Biochemist: What stands out on this target is a lone tryptophan on a helix lined with acidic residues. The target is a DUF4259 domain-containing protein from Sphingomonadales, and the binder is a nanobody, a single antibody domain that binds mainly through three loops, CDR1 to CDR3.
Target: MGAWGSKFDENDDAADWLDEFESSPNWLSVDAALDLGEDYVEAPEASIVLAACEVVAAGLGNASPQLSETVVAWAKANSTDAAQRKSAAKHAAERVRDDSELQELWSEAEEFSEWQRHVDETISRL
Starting nanobody: QVQLVESGGGLVQAEGSLRLSCLVSGDTFNIAELGWYRQAPGKQREFVARIRLSGIIDYADSVRGRFTISKDNSKKTLYLQMGSLQPEDTAVYYCRLATLRDYWGQGTQVTVSS

Backbone model:
Amino acid sequence: MGAWGSKFDENDDAADWLDEFESSPNWLSVDAALDLGEDYVEAPEASIVLAACEVVAAGLGNASPQLSETVVAWAKANSTDAAQRKSAAKHAAERVRDDSELQELWSEAEEFSEWQRHVDETISRL
Amino acid sequence: QVQLVESGGGLVQAEGSLRLSCLVSGDTFNIAELGWYRQAPGKQREFVARIRLSGIIDYADSVRGRFTISKDNSKKTLYLQMGSLQPEDTAVYYCRLATLRDYWGQGTQVTVSS
């Protein structure tokens, strides 16, 4: 995984997941991303969680401007399904923010507070 | 630029021991999570052991009690001491160095004969 910024789509793992998602949007992919076990969450999984959370937020009417218009339109057309995933998305994003490899790696970067702010903003829209 | 070079693999009898080493070049050793993963033929790569940035050490259940991960910061080397080896431990072992980018070694083959 390579990151070039601290926003949810500014890394290879999230970008790749979002590209595949846009080609065939579905809630099963979102559910798979949000289904975190009790084990340590590695950074690629964590990055994909945040991207999936942005899909859910878009379905709630709170889309990030960085999410593609195609994905936003699909998510809004499926808003009842998005609403059903609100709690799972929020819980997964909080897990990434507080207890993940991704958080540990960002904690060593100068941009840590900026990354934390971005994750908190995602959570606030869920 | 980061390069990882594994060594120490080989053929060993069941119940035997091996010590894997991973020499890391570059300046990121001290700020990275470090780990060992393995892949048997026809299977997905699986987690073996890691040292988190916090210093917490995790092991896969299948190796807990038999394997020990450690590092030497001055030599920029990650180690995996493998004891009580069984045929199911046969795999290519990869070291991983994780920053906001993942780096992987080329792998070293471990073969455990019955």
């Amino acid at each position: 995984m390579g990151a070039w910024g601290s926003k949810f789509d500014e890394n290879d793992d999230a970008a790749d997941w979002l590209d595949e998602f846009e080609s065939s949007p579905n809630w099963l992919s979102v559910d798979a991303a949000l289904d975190l076990g009790e084990d340590y969450v590695e950074a690629p999984e964590a990055s994909i969680v945040l991207a999936a959370c942005e899909v859910v937020a878009a379905g709630l009417g709170n889309a990030s401007p960085q999410l593609s218009e195609t994905v936003v339109a699909w998510a809004k057309a499926n808003s009842t399904d998005a609403a059903q995933r609100k709690s799972a998305a929020k819980h997964a994003a909080e897990r990434v923010r507080d207890d993940s490899e991704l958080q540990e790696l960002w904690s060593e970067a100068e941009e840590f507070s900026e990354w934390q702010r971005h994750v908190d903003e995602t959570i606030s829209r869920l | 630029q980061v390069q990882l070079v594994e060594s120490g693999g080989g053929l060993v009898q069941a119940e035997g021991s091996l010590r894997l080493s991973c020499l890391v070049s570059g300046d990121t050793f001290n700020i990275a999570e470090l780990g060992w993963y393995r892949q048997a033929p026809g299977k997905q790569r699986e987690f073996v052991a890691r040292i988190r940035l916090s210093g917490i050490i995790d092991y896969a259940d299948s190796v807990r009690g038999r394997f020990t991960i450690s590092k030497d910061n001055s030599k920029k080397t990650l180690y995996l001491q493998m004891g009580s080896l069984q045929p199911e431990d046969t795999a290519v072992y990869y070291c991983r160095l994780a920053t906001l980018r993942d780096y992987w070694g080329q792998g070293t083959q471990v073969t455990v004969s019955s």
Numbering simply runs along each chain as shown, not by an antibody scheme. How does the starting design meet that tryptophan?

Structural biologist: The tryptophan is W106. In the model, L100 in the binder's CDR3 packs on it and on the target's L105. Around them lie the target's acidic E42, E101, E104 and E108, its Y40, and the start of its chain, M1 to A3. The binder brings R50 to E42 and R96 to E101, while its E33 sits near E101 and E104. Every pose and every outcome we discuss is a model's computation; nothing has been measured.

Biochemist: I need a binder at least as good as the reference, which for now is the starting design. The first step joins R50K in CDR2 with L100I in CDR3. Does it clear that bar?

Structural biologist: No, it is predicted to fall far short, so the reference stays. R50 packs on the target's Y40 and forms a salt bridge with E42; L100 packs on L105 and W106, and its backbone bonds to A3's. The model settles on no clear placement for either new side chain. Isoleucine is as greasy as leucine but branches differently, so it may fit less well. The pair can't be separated here.

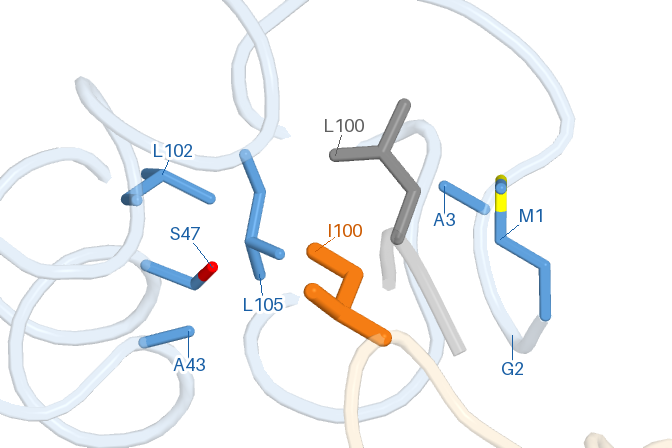
Close-up of L100I near the target's M1, A3, L102 and L105, with the old side chain in gray, the new one in orange and the target's residues in blue. Dashes in these pictures mark polar contacts in a single prediction; the text goes by what most predictions agree on, which may be fewer bonds.

Biochemist: Next, a statement: R96H, a single replacement in CDR3, would impair recognition of the target. True?

Structural biologist: True, and the predicted loss is large; the reference is unchanged. R96 makes a salt bridge with the target's E101. H96 has no reliable modelled position. Histidine is mostly uncharged at neutral pH, so it is probably a weaker partner for a glutamate.

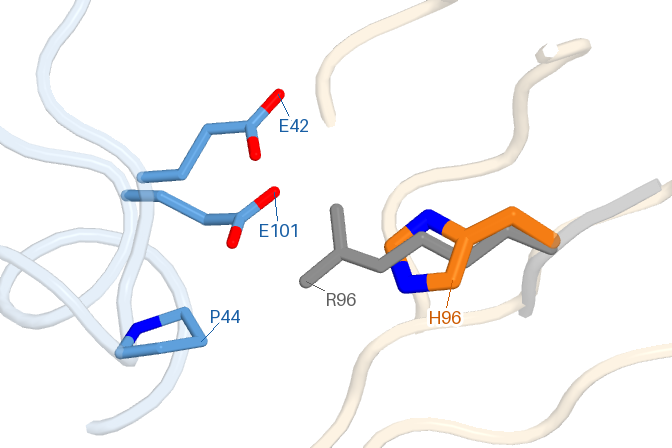
R96H laid onto the earlier design's pose, with the target's E42, P44 and E101.

Biochemist: The third step pairs D58S in CDR2 with L100R in CDR3. Is that a neutral change as far as binding goes?

Structural biologist: No, it is detrimental, by a wide predicted margin, and it isn't carried forward. D58 only grazes the target's Y40, whereas L100 covers L105 and W106. Neither replacement gets a dependable pose. The likelier culprit is L100R, which puts a charge where a greasy side chain had been, but the two were not tested apart.

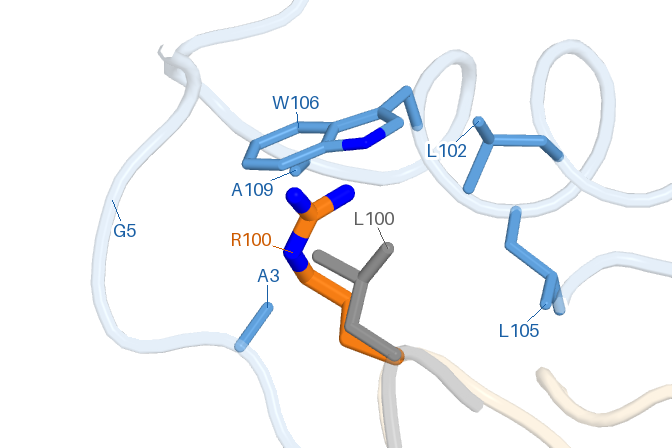
L100R laid onto the earlier design's pose, with the target's A3, L105 and W106.

Biochemist: Now R50K again, this time with R101H in CDR3. Is the expected effect on affinity positive, negative or null?

Structural biologist: Negative, and strongly so in the prediction; the reference holds. R50 has its contacts with the target's Y40 and E42, and R101 packs on G2. The model is unsure where K50 and H101 would go. Lysine keeps the positive charge, so loss of charge at position 50 can't be the reason.

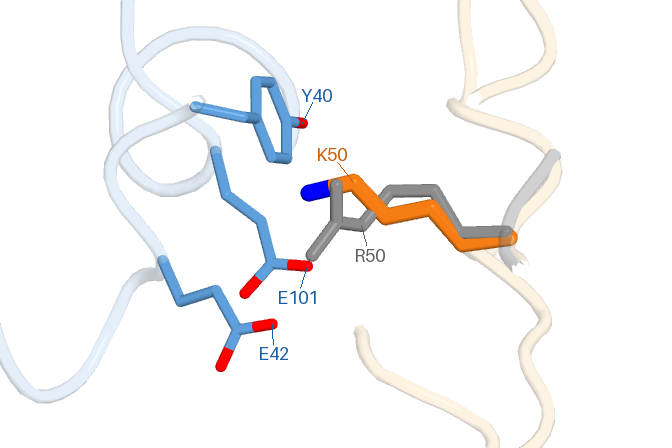
R50K laid onto the earlier design's pose, with the target's Y40, E42 and E101.

Biochemist: Take R101H alone, then. Summarise its binding consequence.

Structural biologist: Reduced binding, again by a large predicted margin, so the reference remains. This replacement is therefore enough by itself to spoil the design, and it may account for much of the previous loss. R101 packs on the target's G2, and H101 has no trustworthy placement. Histidine is shorter than arginine and may not reach as well.

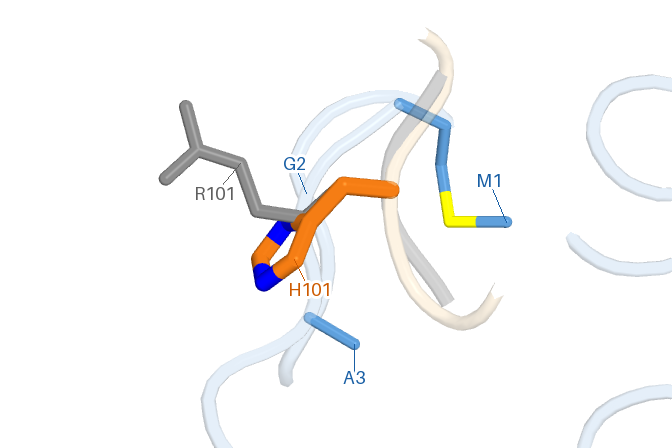
R101H laid onto the earlier design's pose, with the target's M1, G2 and A3.

Biochemist: One position along in CDR3 is D102E, which keeps the negative charge and lengthens the side chain. Is binding enhanced?

Structural biologist: Yes, the prediction is plainly better, and D102E enters the reference. The listed contact is the same before and after: a backbone-to-backbone hydrogen bond with the target's M1. The contacts therefore don't explain the gain.

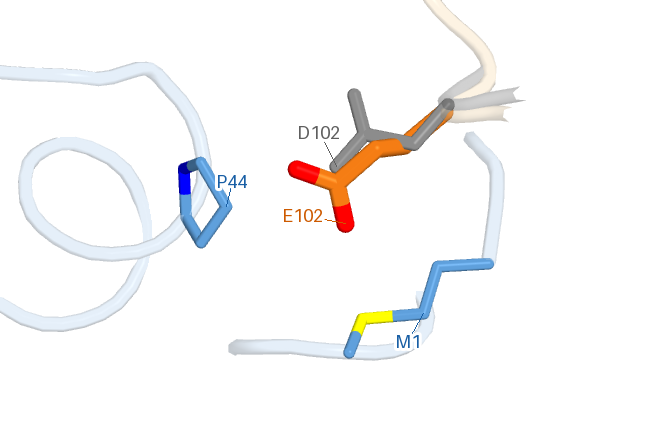
Close-up of D102E beside the target's M1 and P44.

Biochemist: Back to position 100, with L100M as the only replacement. Does it match or beat the new reference?

Structural biologist: No, it falls well short in the prediction, and L100 stays. The leucine packs on the target's L105 and W106; M100 has no firm modelled position. Methionine is also greasy, but more flexible, which may make it harder to settle there.

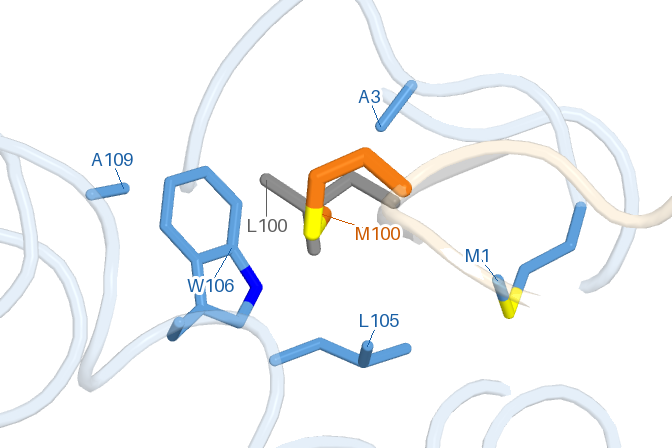
Close-up of L100M with the target's A3, L105 and W106.

Biochemist: Another statement: combining L100M with E33I, in CDR1, would impair recognition of the target. True?

Structural biologist: Not true; recognition is predicted to improve, and both replacements join the reference. E33 has a hydrogen bond to the target's Y40 but lies close to E101 and E104, which carry the same charge. I33 gives up that bond and packs on E101, E104 and L105. M100 now packs on L105 and W106, R96 gains a salt bridge with E42, and R101 gains a backbone bond with M1. Removing a negative charge from an acidic patch probably helps. Since L100M fails alone, the benefit depends on its partner, though E33I alone is untested.

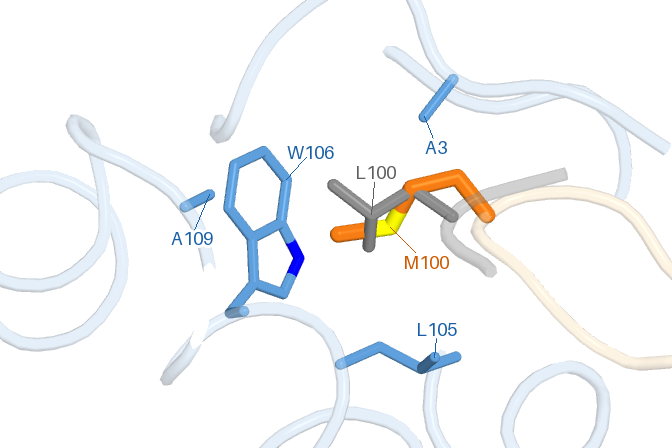
Close-up of L100M in the paired variant, with the target's A3, L105 and W106.

Biochemist: The next step is I31S in CDR1 with R52H in CDR2. Is it neutral for binding?

Structural biologist: No, it is beneficial in the prediction, and the pair becomes part of the reference. Position 31 has no steady contact with the target before or after. R52 packs on Y40; H52 packs on Y40 and E104 and adds a hydrogen bond to E104. That polar contact is a plausible source of the gain, but the two replacements were only modelled together.

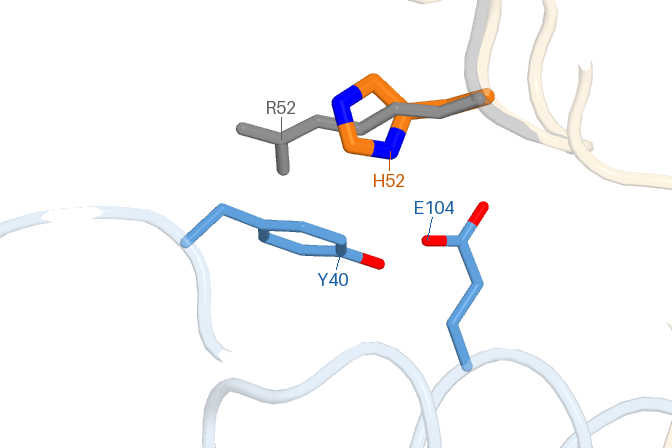
Close-up of R52H with the target's Y40 and E104.

Biochemist: T99V and R101W, both in CDR3, come together. Would the effect on affinity be positive, negative or null?

Structural biologist: Negative, with a large predicted drop; neither is kept. Position 99 only brushes the target's L105 either way. R101 packs on M1, and W101 packs on both M1 and G2. Contact isn't lost on paper, so these contacts don't explain the result.

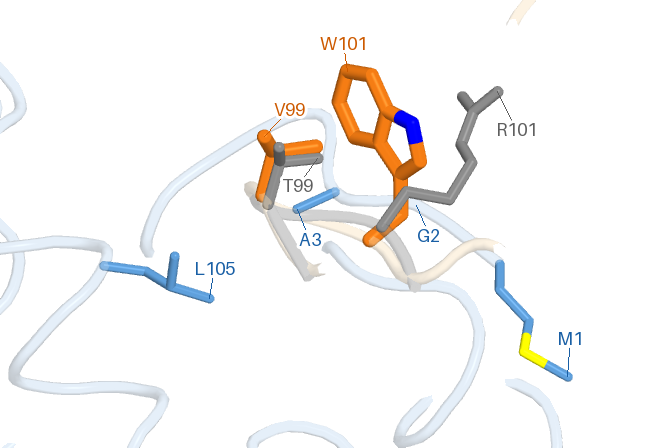
Close-up of T99V and R101W with the target's M1, G2, A3 and L105.

Biochemist: Summarise the consequence of I33V with R50S, one in CDR1 and one in CDR2.

Structural biologist: Reduced binding, much reduced according to the model, so I33 and R50 stay. I33 packs on the target's E101, E104 and L105; R50 packs on Y40 and pairs with E42. Neither new side chain is placed with confidence. Serine has no charge to offer E42, which probably hurts, while valine is only slightly smaller than isoleucine. Their shares remain unknown.

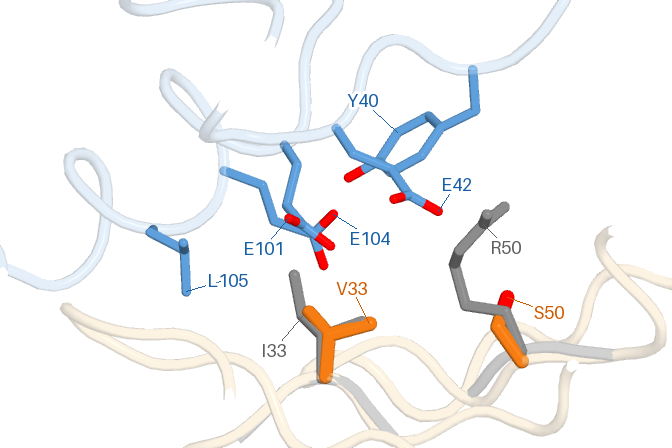
I33V and R50S laid onto the earlier design's pose, with the target's Y40, E42, E101, E104 and L105.

Biochemist: I33E with H52R puts the starting residues back at both positions. Is binding enhanced?

Structural biologist: No, it is diminished, and the predicted fall is large; the reference keeps I33 and H52. E33 regains its hydrogen bond to the target's Y40 but again sits near E101 and E104, and loses its packing on L105. R52 still packs on Y40 and E104, without the hydrogen bond. Repulsion between like charges at position 33 is a reasonable suspect, though both changes may contribute.

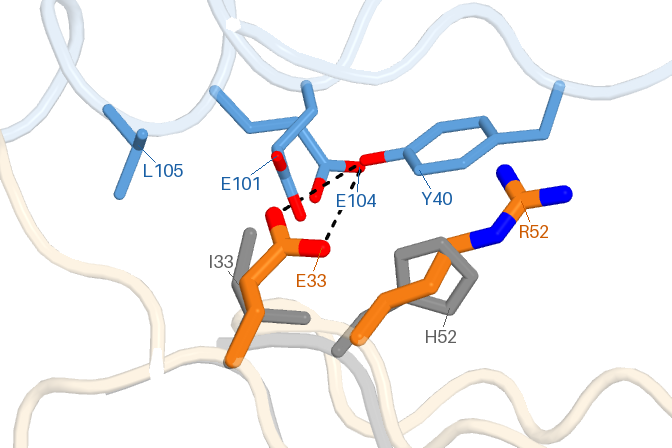
Close-up of I33E and H52R with the target's Y40, E101, E104 and L105.

Biochemist: I56K, in CDR2, adds a positive charge to a binder facing an acidic surface. Is it at least as good as the reference?

Structural biologist: Yes, it about matches it in the prediction, but with no gain it isn't adopted. Neither I56 nor K56 has a steady contact with the target, so the new charge probably sits too far away to matter much.

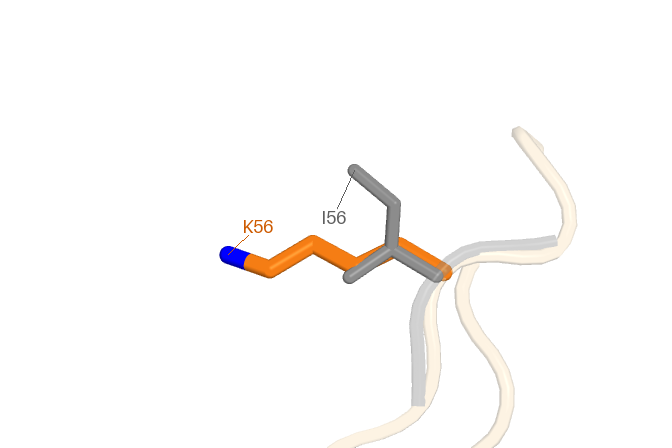
Close-up of I56K, with no target residue close enough to be drawn.

Biochemist: Statement: L53H in CDR2 with A98P in CDR3 would impair recognition. True?

Structural biologist: True, with a large predicted loss, and the reference stands. L53 packs on the target's E104, L105 and E108, and its backbone hydrogen-bonds to E104. A98 only skims E101 and L105. The model commits to no pose for H53 or P98. Histidine is more polar than leucine, so it may suit the contact with L105 less, but proline's part can't be ruled out.

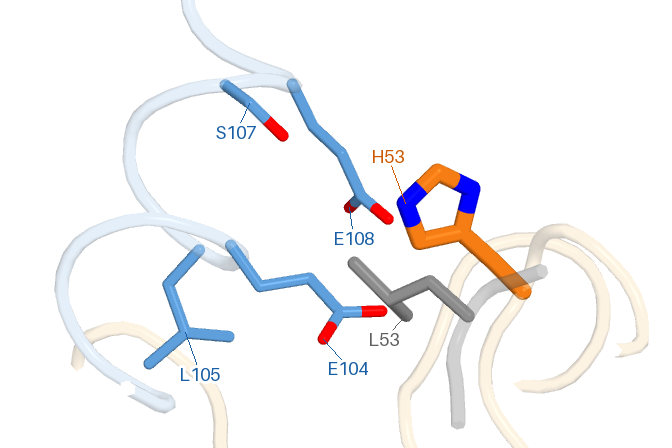
Close-up of L53H with the target's E104, L105, S107 and E108.

Biochemist: Next door in CDR2 is S54R. Is it neutral?

Structural biologist: Yes, about neutral in the prediction, so S54 remains. S54 lightly touches the target's E104, while R54 forms a salt bridge with E108. Opposite charges should attract, yet the model shows no clear benefit. An added contact isn't always an added advantage.

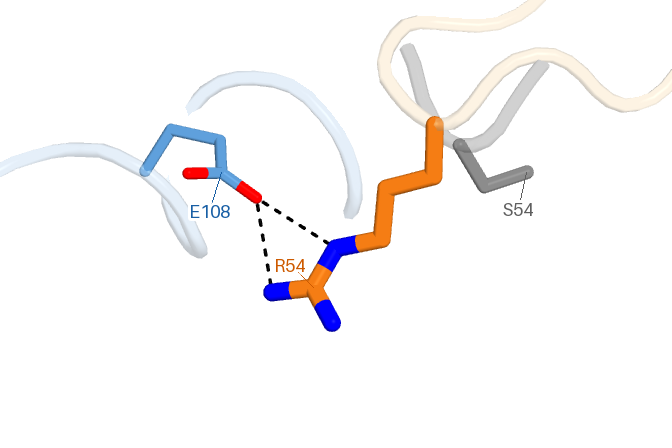
Close-up of S54R with the target's E108.

Biochemist: And R50K with L53Y, both in CDR2: positive, negative or null for affinity?

Structural biologist: Negative, by a large predicted margin, and the reference is unchanged. At stake are R50's contacts with the target's Y40 and E42, and L53's with E104, L105 and E108. Neither replacement has a clear modelled position. Tyrosine is much bulkier than leucine and may not fit, but R50K came with it, so the blame can't be assigned.

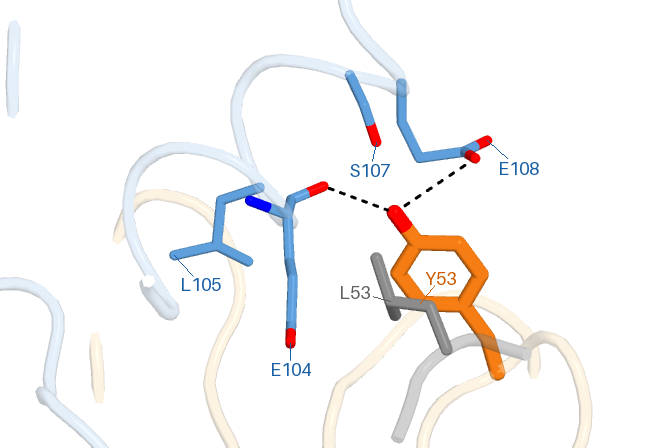
Close-up of L53Y with the target's E104, L105, S107 and E108.

Biochemist: Which design stands at the end?

Structural biologist: The one carrying I31S, E33I, R52H, L100M and D102E, predicted to be far better than the start.
Final nanobody: QVQLVESGGGLVQAEGSLRLSCLVSGDTFNSAILGWYRQAPGKQREFVARIHLSGIIDYADSVRGRFTISKDNSKKTLYLQMGSLQPEDTAVYYCRLATMREYWGQGTQVTVSS

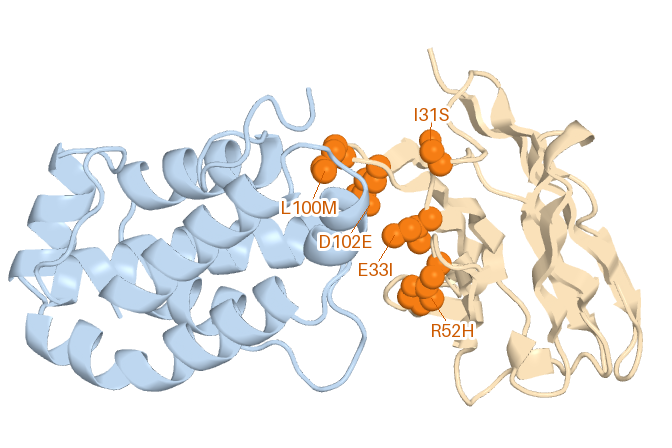
The whole final complex, with the target in pale blue, the binder in pale orange and the side chains that differ from the start as orange spheres.

Biochemist: So what does this target want from a binder?

Structural biologist: The predictions favor greasy side chains around the target's L105 and W106: I33, L53 and M100. Position 100 is fussy, since methionine succeeds only alongside I33, and isoleucine and arginine both fail, each in a pair. At 53, histidine and tyrosine also fail in pairs.

They favor arginine facing the acids, with R96 reaching E42 and E101, and R50 reaching E42. Histidine fails alone at 96. At 50, lysine and serine fail only in company, so that lesson is less certain. R101, against M1, also looks worth keeping: histidine fails there alone, and tryptophan fails with T99V.

H52 suits Y40 and E104, though it was never tested by itself. E102 is favored over aspartate for reasons the contacts don't show, even though it lies near E42. Positions 54 and 56 tolerate a positive charge without rewarding it.

What to avoid is a negative charge at 33, beside E101 and E104, and polar or bulky swaps where leucine 53 sits, with the caution that those verdicts come from paired replacements.